Our starting design is a 124-residue nanobody that sits against a helix and a neighbouring loop and strand of its target, named Secreted Protein. All structures and outcomes here are computed predictions, plausible but untested by experiment.

The target, possibly one domain of the full protein: MKPPVGSYVIDTRTGRLGIVMGHEGPYVQLRPYGGGREWDAEPSAVRHATQAERISVATAYANARSRGEVP

The starting nanobody: QVQLQESGGGLVQPGGSLRLSCAASGFPILFYLMSWVRQAPGEGREWVSGIAGVTGETDYADSVKGRFTIARDNVKNTLYLLMDSLKSDDTAVYYCAKYDRGGGHPDLNLDYSWGQGTQVTVSS

Here is the predicted structure of the unmutated complex.
Amino acid sequence: MKPPVGSYVIDTRTGRLGIVMGHEGPYVQLRPYGGGREWDAEPSAVRHATQAERISVATAYANARSRGEVP
Amino acid sequence: QVQLQESGGGLVQPGGSLRLSCAASGFPILFYLMSWVRQAPGEGREWVSGIAGVTGETDYADSVKGRFTIARDNVKNTLYLLMDSLKSDDTAVYYCAKYDRGGGHPDLNLDYSWGQGTQVTVSS
């Protein structure tokens, strides 16, 4: 089964966490945590993110926001 | 704005060690594939090592395997390259690089953002 829209996933080619936005054609559309430019990933290169990975990304984003480095 | 500032280069003897640092600002390094790339005078850029985003998997060019170690500190938002057993062939400007694309999608327009570089010179 493909991960549902809104799921937190890992693009295994780069190790990046993304949020599933859709399943257009042969690709999964991913958005970065906190927003930004979407990218396409092959379904075979996508797995569900673990809770630890989600927490790490959320913490890194919060720290970057408090430094004024992201919106 | 994205900024990458390399430091820690210098002059060393063959067999010596150095630790390079790359202070990143404008983005969390945990979010991206980060790499070290080097360029010797008059030559093209050579990929040296990379560390994946939140998964943290590392990879190395064959020329540096077993001698170099990529690492990062996500709290300080800093990427490191630990270089041991340095050889004259390692003489180059070393750049910190951020892979700007989201995934490994095959696209000839794939880009990195680069720092200013730090000089490493290994001389006998």
């Amino acid at each position: 089964m493909k991960p549902p829209v809104g799921s937190y996933v890992i693009d295994t080619r780069t190790g990046r966490l993304g949020i599933v936005m859709g399943h257009e054609g042969p690709y999964v559309q991913l958005r970065p945590y906190g927003g930004g430019r979407e990218w396409d990933a092959e379904p075979s290169a996508v797995r569900h993110a673990t809770q630890a990975e989600r927490i790490s990304v959320a913490t890194a984003y919060a720290n970057a926001r408090s430094r004024g480095e992201v919106p | 704005q994205v900024q990458l500032q390399e430091s820690g280069g210098g002059l060393v003897q063959p067999g010596g060690s150095l630790r390079l640092s790359c202070a990143a600002s404008g983005f969390p390094i945990l979010f991206y594939l980060m790499s070290w790339v080097r360029q010797a005078p008059g030559e093209g850029r050579e990929w040296v090592s990379g560390i994946a985003g939140v998964t943290g998997e590392t990879d190395y060019a064959d020329s540096v395997k077993g001698r170099f170690t990529i690492a990062r500190d996500n709290v300080k938002n800093t990427l490191y390259l630990l270089m041991d057993s340095l050889k004259s062939d390692d003489t180059a400007v070393y750049y910190c690089a951020k892979y700007d694309r989201g995934g490994g999608h095959p696209d000839l327009n794939l880009d990195y953002s680069w720092g200013q570089g730090t000089q490493v010179t290994v001389s006998s």

Numbering runs sequentially along each chain, not by an antibody scheme. In the binder's CDR1, Pro28, Leu30 and Phe31 lie along the target helix from Ser56 to Ala64, while binder Tyr32 rests on target Arg16. In CDR2, Gly53, Val54 and Thr55 form backbone-to-backbone hydrogen bonds with target Thr14 and Gly15. From CDR3, Tyr99 and Gly102 also reach target Thr14.

Can you tell me whether R101A, in CDR3, damages the interface?

Prediction: No, binding likely holds, and the start remains the best design so far. Binder Arg101 only grazes target Arg16, while the alanine rests against target Trp39. Binder Leu33 gains contact with target Thr14, and binder Gly102 loses its backbone hydrogen bond to it. The long, charged side chain appears dispensable.

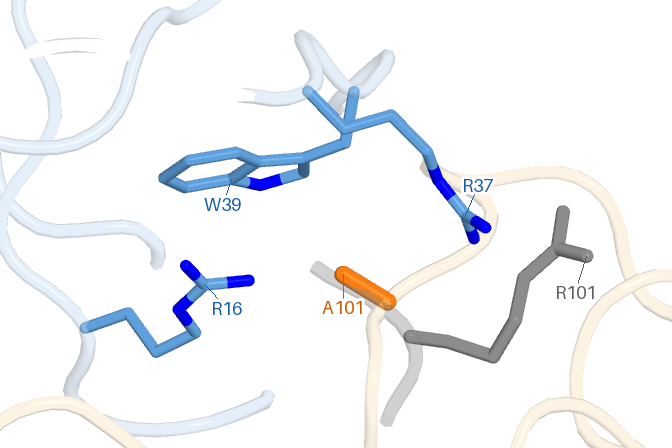
R101A, with the old side chain in gray, the new one in orange, and target Arg16, Arg37 and Trp39 in blue. Only one of the repeated predictions is pictured each time, with dashes for its possible hydrogen bonds; the description keeps to bonds found in a majority of the models.

We need a binder at least as good as the best design so far. Does the variant with V54Y in CDR2 and G104Y in CDR3 clear that bar?

Prediction: No, it falls far short. Binder Val54 bonds to the backbone of target Gly15 and nestles against target Glu53 and Val57, whereas binder Gly104 just brushes target Arg13 and Thr14. With both tyrosines, the binder cannot be placed reliably. Crowding is a plausible cause, though this pair cannot show which edit is responsible.

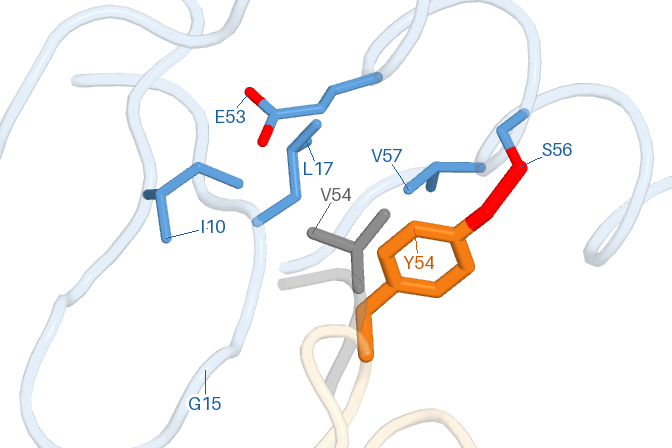
V54Y among target Ile10, Gly15, Leu17, Glu53, Ser56 and Val57.

Would R101G tighten or loosen the grip on the target?

Prediction: Neither, likely, so we keep the start. Glycine skims target Arg16 much as the arginine does, and the bond from binder Gly102 to target Thr14 again disappears. Even removing this CDR3 side chain entirely seems to cost little.

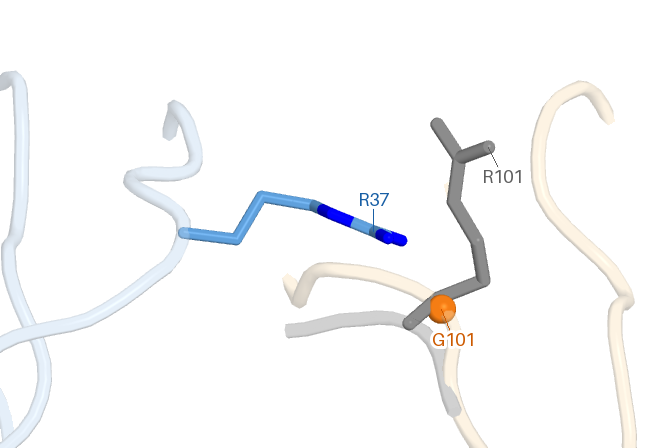
R101G, shown with target Arg37.

Is the F31W variant worse at binding than the best design so far?

Prediction: Yes, it is expected to be worse. In CDR1, Phe31 sits against target Tyr33, Val57 and Tyr61, with its backbone hydrogen-bonded to target Arg16. Tryptophan keeps that packing and bonds to the backbone of target Val57, but the Arg16 bond goes, as does the one between binder Thr55 and target Gly15. The larger ring may fit only by nudging the binder out of line.

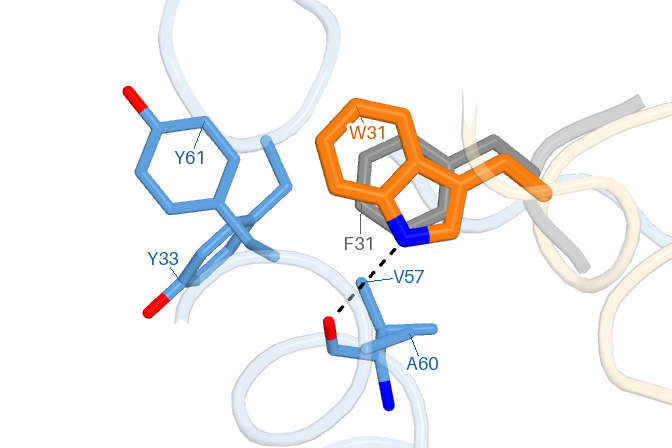
F31W beside target Tyr33, Val57, Ala60 and Tyr61.

May I ask whether T55N together with G104K is bad news for binding?

Prediction: Yes, it is likely bad news. Binder Thr55 lies against target Gly15 and bonds to its backbone, while asparagine makes only glancing contacts there. In CDR3, Lys104 hardly reaches target Tyr27 and Asp40. Binder Val54 gains contact with target Ile10, but binder Gly102 loses its bond to target Thr14, and binder Arg101 comes near the similarly positive target Arg13. Lost bonds and repulsion could both contribute.

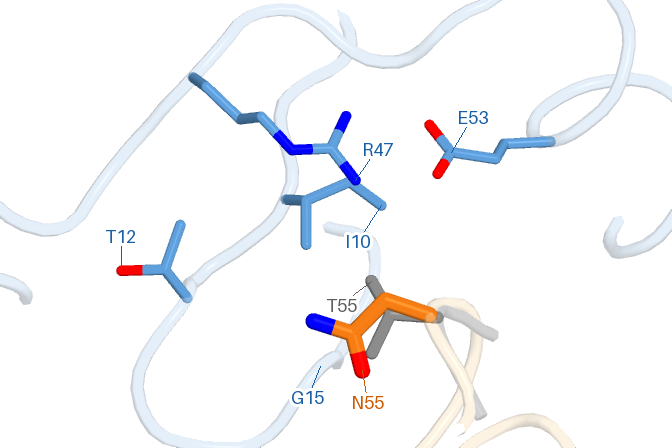
T55N with target Ile10, Thr12, Gly15, Arg47 and Glu53.

Would you say that L30V with T55I damages the interface?

Prediction: Yes, binding likely suffers. Binder Leu30 covers Ser56, Val57 and Ala60 on the target helix, which the shorter valine scarcely reaches. Binder Ile55 presses on target Ile10 and Gly15 but lacks the backbone bond that threonine makes to Gly15. Either loss could matter, and a new contact between binder Leu33 and target Thr14 does not appear to compensate.

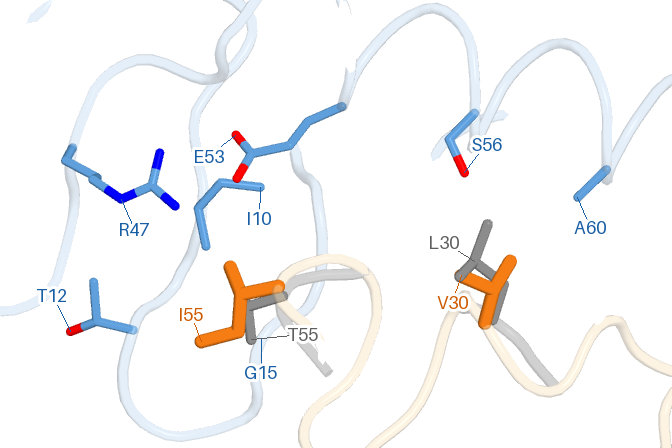
T55I and L30V with target residues including Ile10, Gly15, Ser56 and Ala60.

Does T55Y alone give us a binder at least as good as the best design so far?

Prediction: No, it misses by a wide margin. Where binder Thr55 sits closely on target Gly15, tyrosine leaves no dependable bound arrangement. Since asparagine and isoleucine both lose the backbone bond here, threonine's compact, partly polar side chain may be what lets CDR2 line up.

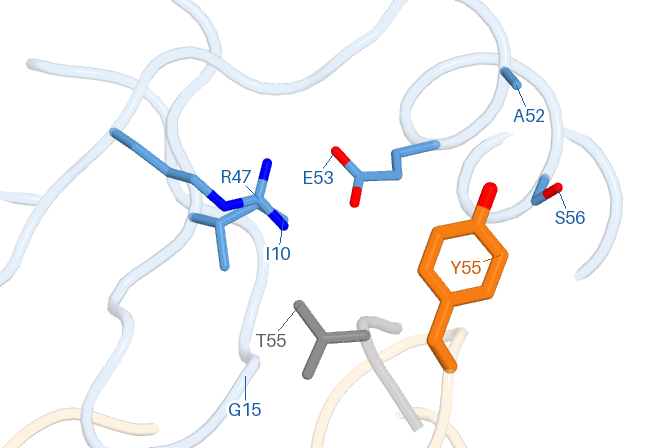
T55Y with target Ile10, Gly15, Arg47, Ala52, Glu53 and Ser56.

Would Y99F and G104M, both in CDR3, tighten or loosen the grip?

Prediction: Probably neither, and the pair is not kept. Phenylalanine leans on target Thr14 just as tyrosine does, suggesting that the hydroxyl is unnecessary. Methionine trades glycine's faint contact with target Arg13 and Thr14 for a faint one with target Asp40. Target Thr14 also gains binder Leu33 as a neighbour and loses its bond to binder Gly102.

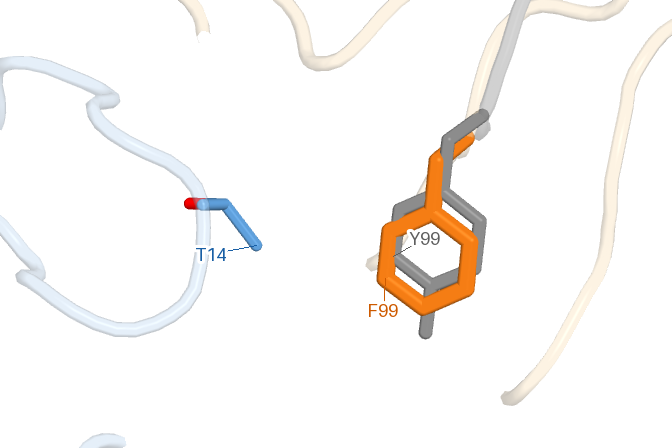
Y99F next to target Thr14.

Is the G103Y variant a poorer binder than the best design so far?

Prediction: No, it is computed to be about equivalent, so the start stays. In CDR3, Gly103 lightly touches target Asp11, Thr14 and Trp39. Tyrosine settles against target Asp40, while binder Gly102 loses its bond to target Thr14. There seems to be room for a ring here, but no net reward.

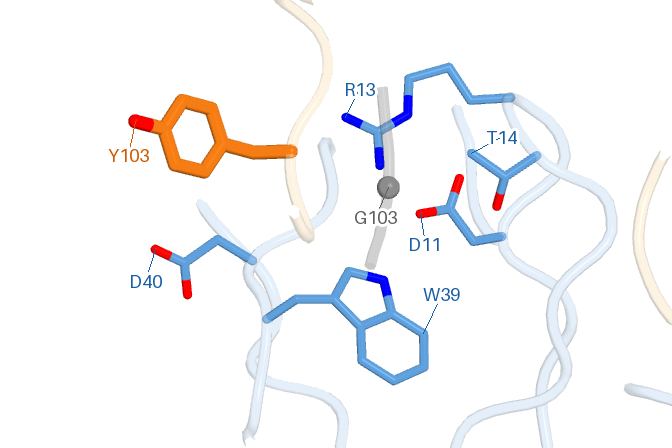
G103Y with target Asp11, Arg13, Thr14, Trp39 and Asp40.

What do you think: is P28I, in CDR1, bad news for binding?

Prediction: No, it is likely good news, and this variant becomes the best design so far. Binder Pro28 contacts Ala60 and Ala64 on the target helix. Isoleucine keeps both and also reaches target Tyr61 and Val70. The small alanines presumably leave space for a branched, nonpolar side chain to bury more of this hydrophobic surface. We carry P28I forward.

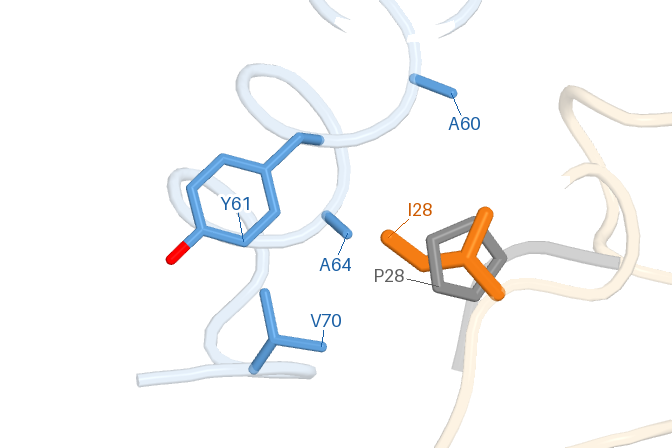
P28I with target Ala60, Tyr61, Ala64 and Val70.

Can you tell me whether adding G53Y, in CDR2, harms the interface?

Prediction: Yes, binding likely suffers badly. Binder Gly53 shares a backbone hydrogen bond with target Thr14, and with tyrosine no trustworthy complex emerges. Having no side chain, glycine can approach closely and adopt unusual backbone angles, either of which may be needed here.

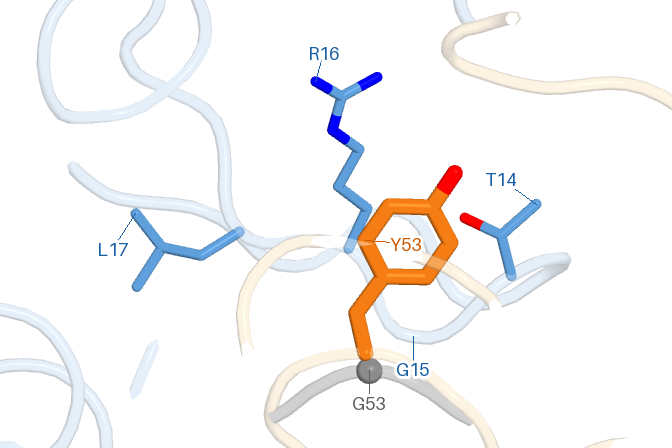
G53Y beside target Thr14, Gly15, Arg16 and Leu17.

Our bar is now the P28I design. Does adding L30F and F31L clear it?

Prediction: No, the variant falls far below it. In the P28I design, binder Leu30 rests only on target Ser56, and phenylalanine extends that to Val57 and Ala60. Binder Leu31 keeps the backbone bond to target Arg16 and the contact with Val57, but loses target Tyr33 and Tyr61. Elsewhere, binder Leu33 meets target Thr14, and binder Val54 replaces Thr55 against target Ile10. Lost aromatic packing at position 31 is a likely explanation, although neither edit is tested alone.

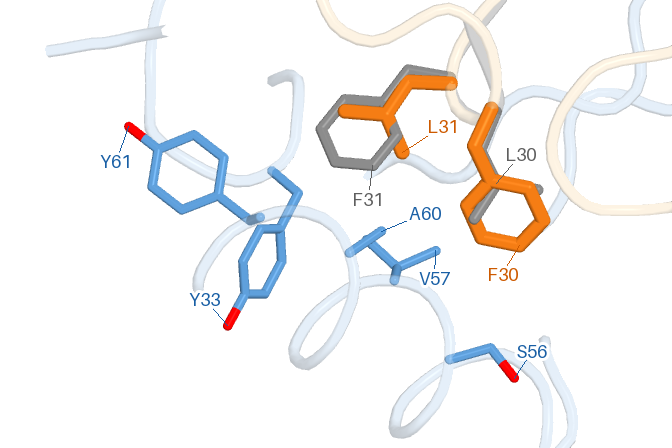
F31L and L30F with target Tyr33, Ser56, Val57, Ala60 and Tyr61.

Would V54Y, with no accompanying edit, tighten or loosen the grip?

Prediction: Loosen it, likely by a great deal. Binder Val54 holds target Gly15 through its backbone and target Glu53 and Val57 through packing, whereas the tyrosine variant finds no convincing placement. So V54Y is damaging even without G104Y, perhaps because the space between the target's strand and helix cannot take a ring.

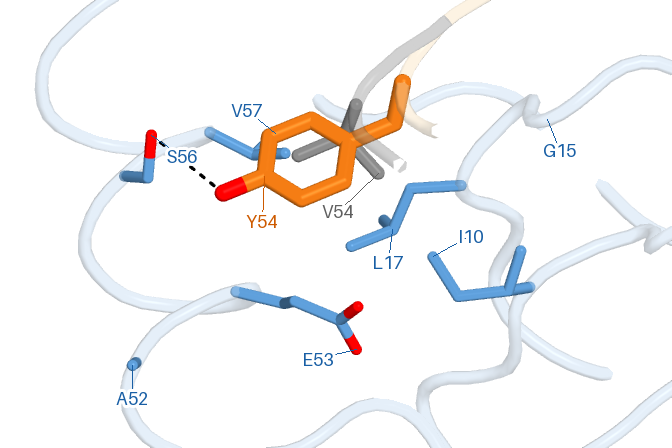
V54Y with target residues including Ile10, Gly15, Leu17, Glu53 and Val57.

Is the variant with Y99L and R101G, both in CDR3, worse at binding than the best design so far?

Prediction: No, it is expected to bind better, and both edits join P28I. Leucine touches target Thr14 more lightly than tyrosine does, and binder Leu33 now lies against that threonine. Binder position 101 still only grazes target Arg16. Binder Leu30 loses its packing on target Ser56, and binder Gly102 its bond to target Thr14. These contacts do not readily explain the gain. R101G alone is neutral in the starting design, which hints at Y99L or the combination, but no variant isolates Y99L.

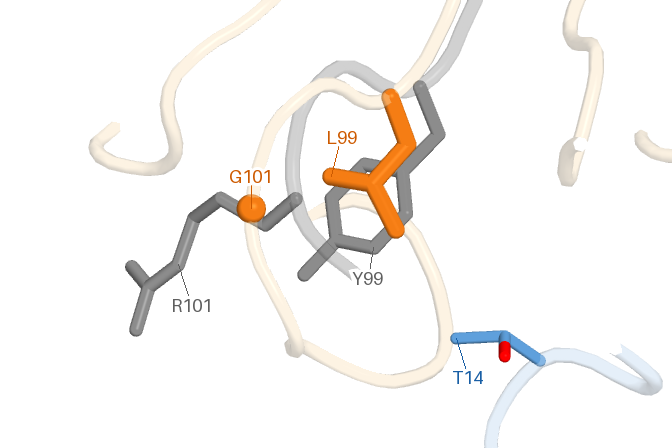
Y99L and R101G, shown with target Thr14.

May I ask whether V54H with G102D spells bad news for binding?

Prediction: Yes, likely very bad news. Before the edits, binder Val54 holds its usual place on target Gly15, Glu53 and Val57, and binder Gly102 brushes target Arg13 and Trp39. Afterwards, the binder's position is too uncertain to read contacts from. Histidine, like tyrosine, may be too bulky at 54, though the new charge in CDR3 could also contribute.

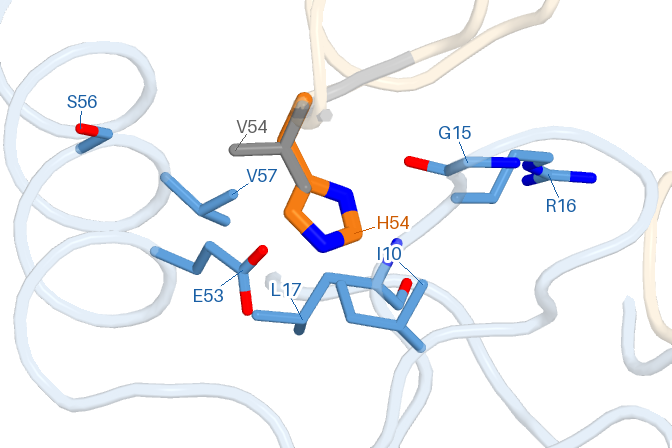
V54H laid onto the earlier design's pose, with target residues including Gly15, Glu53 and Val57.

Would you say that H105W, in CDR3, damages the interface?

Prediction: No, it likely benefits binding, and the edit is kept. Neither histidine nor tryptophan makes lasting contact with the target here, so direct packing cannot explain the result. What appears instead is a backbone hydrogen bond from binder Asp100 to target Arg16. The tryptophan may act indirectly, by favoring a different shape of the loop.

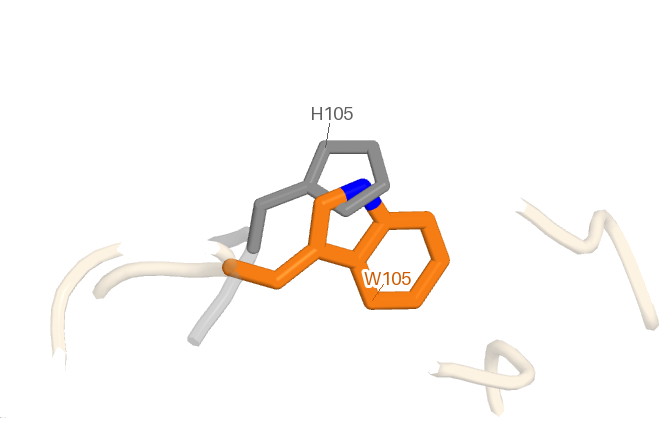
H105W, with no target residue close enough to be drawn.

The best design overall carries P28I, Y99L, R101G and H105W. It is predicted to be far better than the start, and its interface is modelled with confidence.

Its sequence: QVQLQESGGGLVQPGGSLRLSCAASGFIILFYLMSWVRQAPGEGREWVSGIAGVTGETDYADSVKGRFTIARDNVKNTLYLLMDSLKSDDTAVYYCAKLDGGGGWPDLNLDYSWGQGTQVTVSS

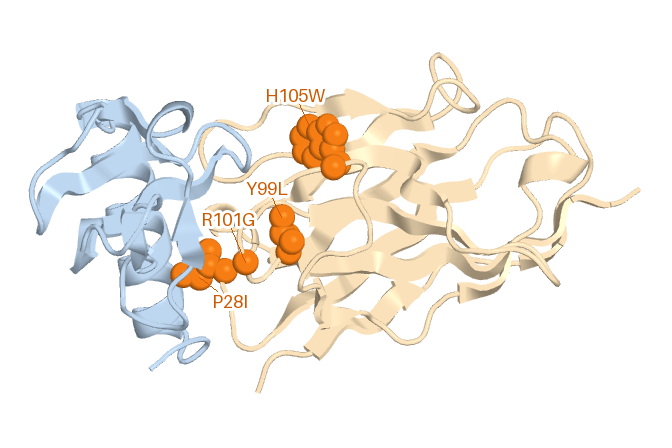
The whole final complex, with the target in pale blue, the binder in pale orange, and side chains that differ from the start as orange spheres.

So what does this target want from a binder? Along its helix, the predictions favor hydrophobic side chains from CDR1: isoleucine at 28, spanning target Ala60, Tyr61, Ala64 and Val70, and phenylalanine at 31, against target Tyr33, Val57 and Tyr61. Beside them, binder Tyr32 and Leu33 cover target Arg16 and Thr14. In CDR2, they favor the compact run of Gly53, Val54 and Thr55, whose backbone pairs with target Thr14 and Gly15.

CDR3 appears more forgiving. There the predictions favor Leu99 together with Gly101, plus Trp105, possibly for their effect on loop shape. In the final model, binder Asp100 bonds to target Arg16, and binder Asp111 forms a salt bridge with target Arg37. The predictions argue against trading binder Phe31 for a larger ring or, less certainly, for leucine, against disturbing the CDR2 backbone bonds, and above all against bulky rings at binder positions 53 to 55.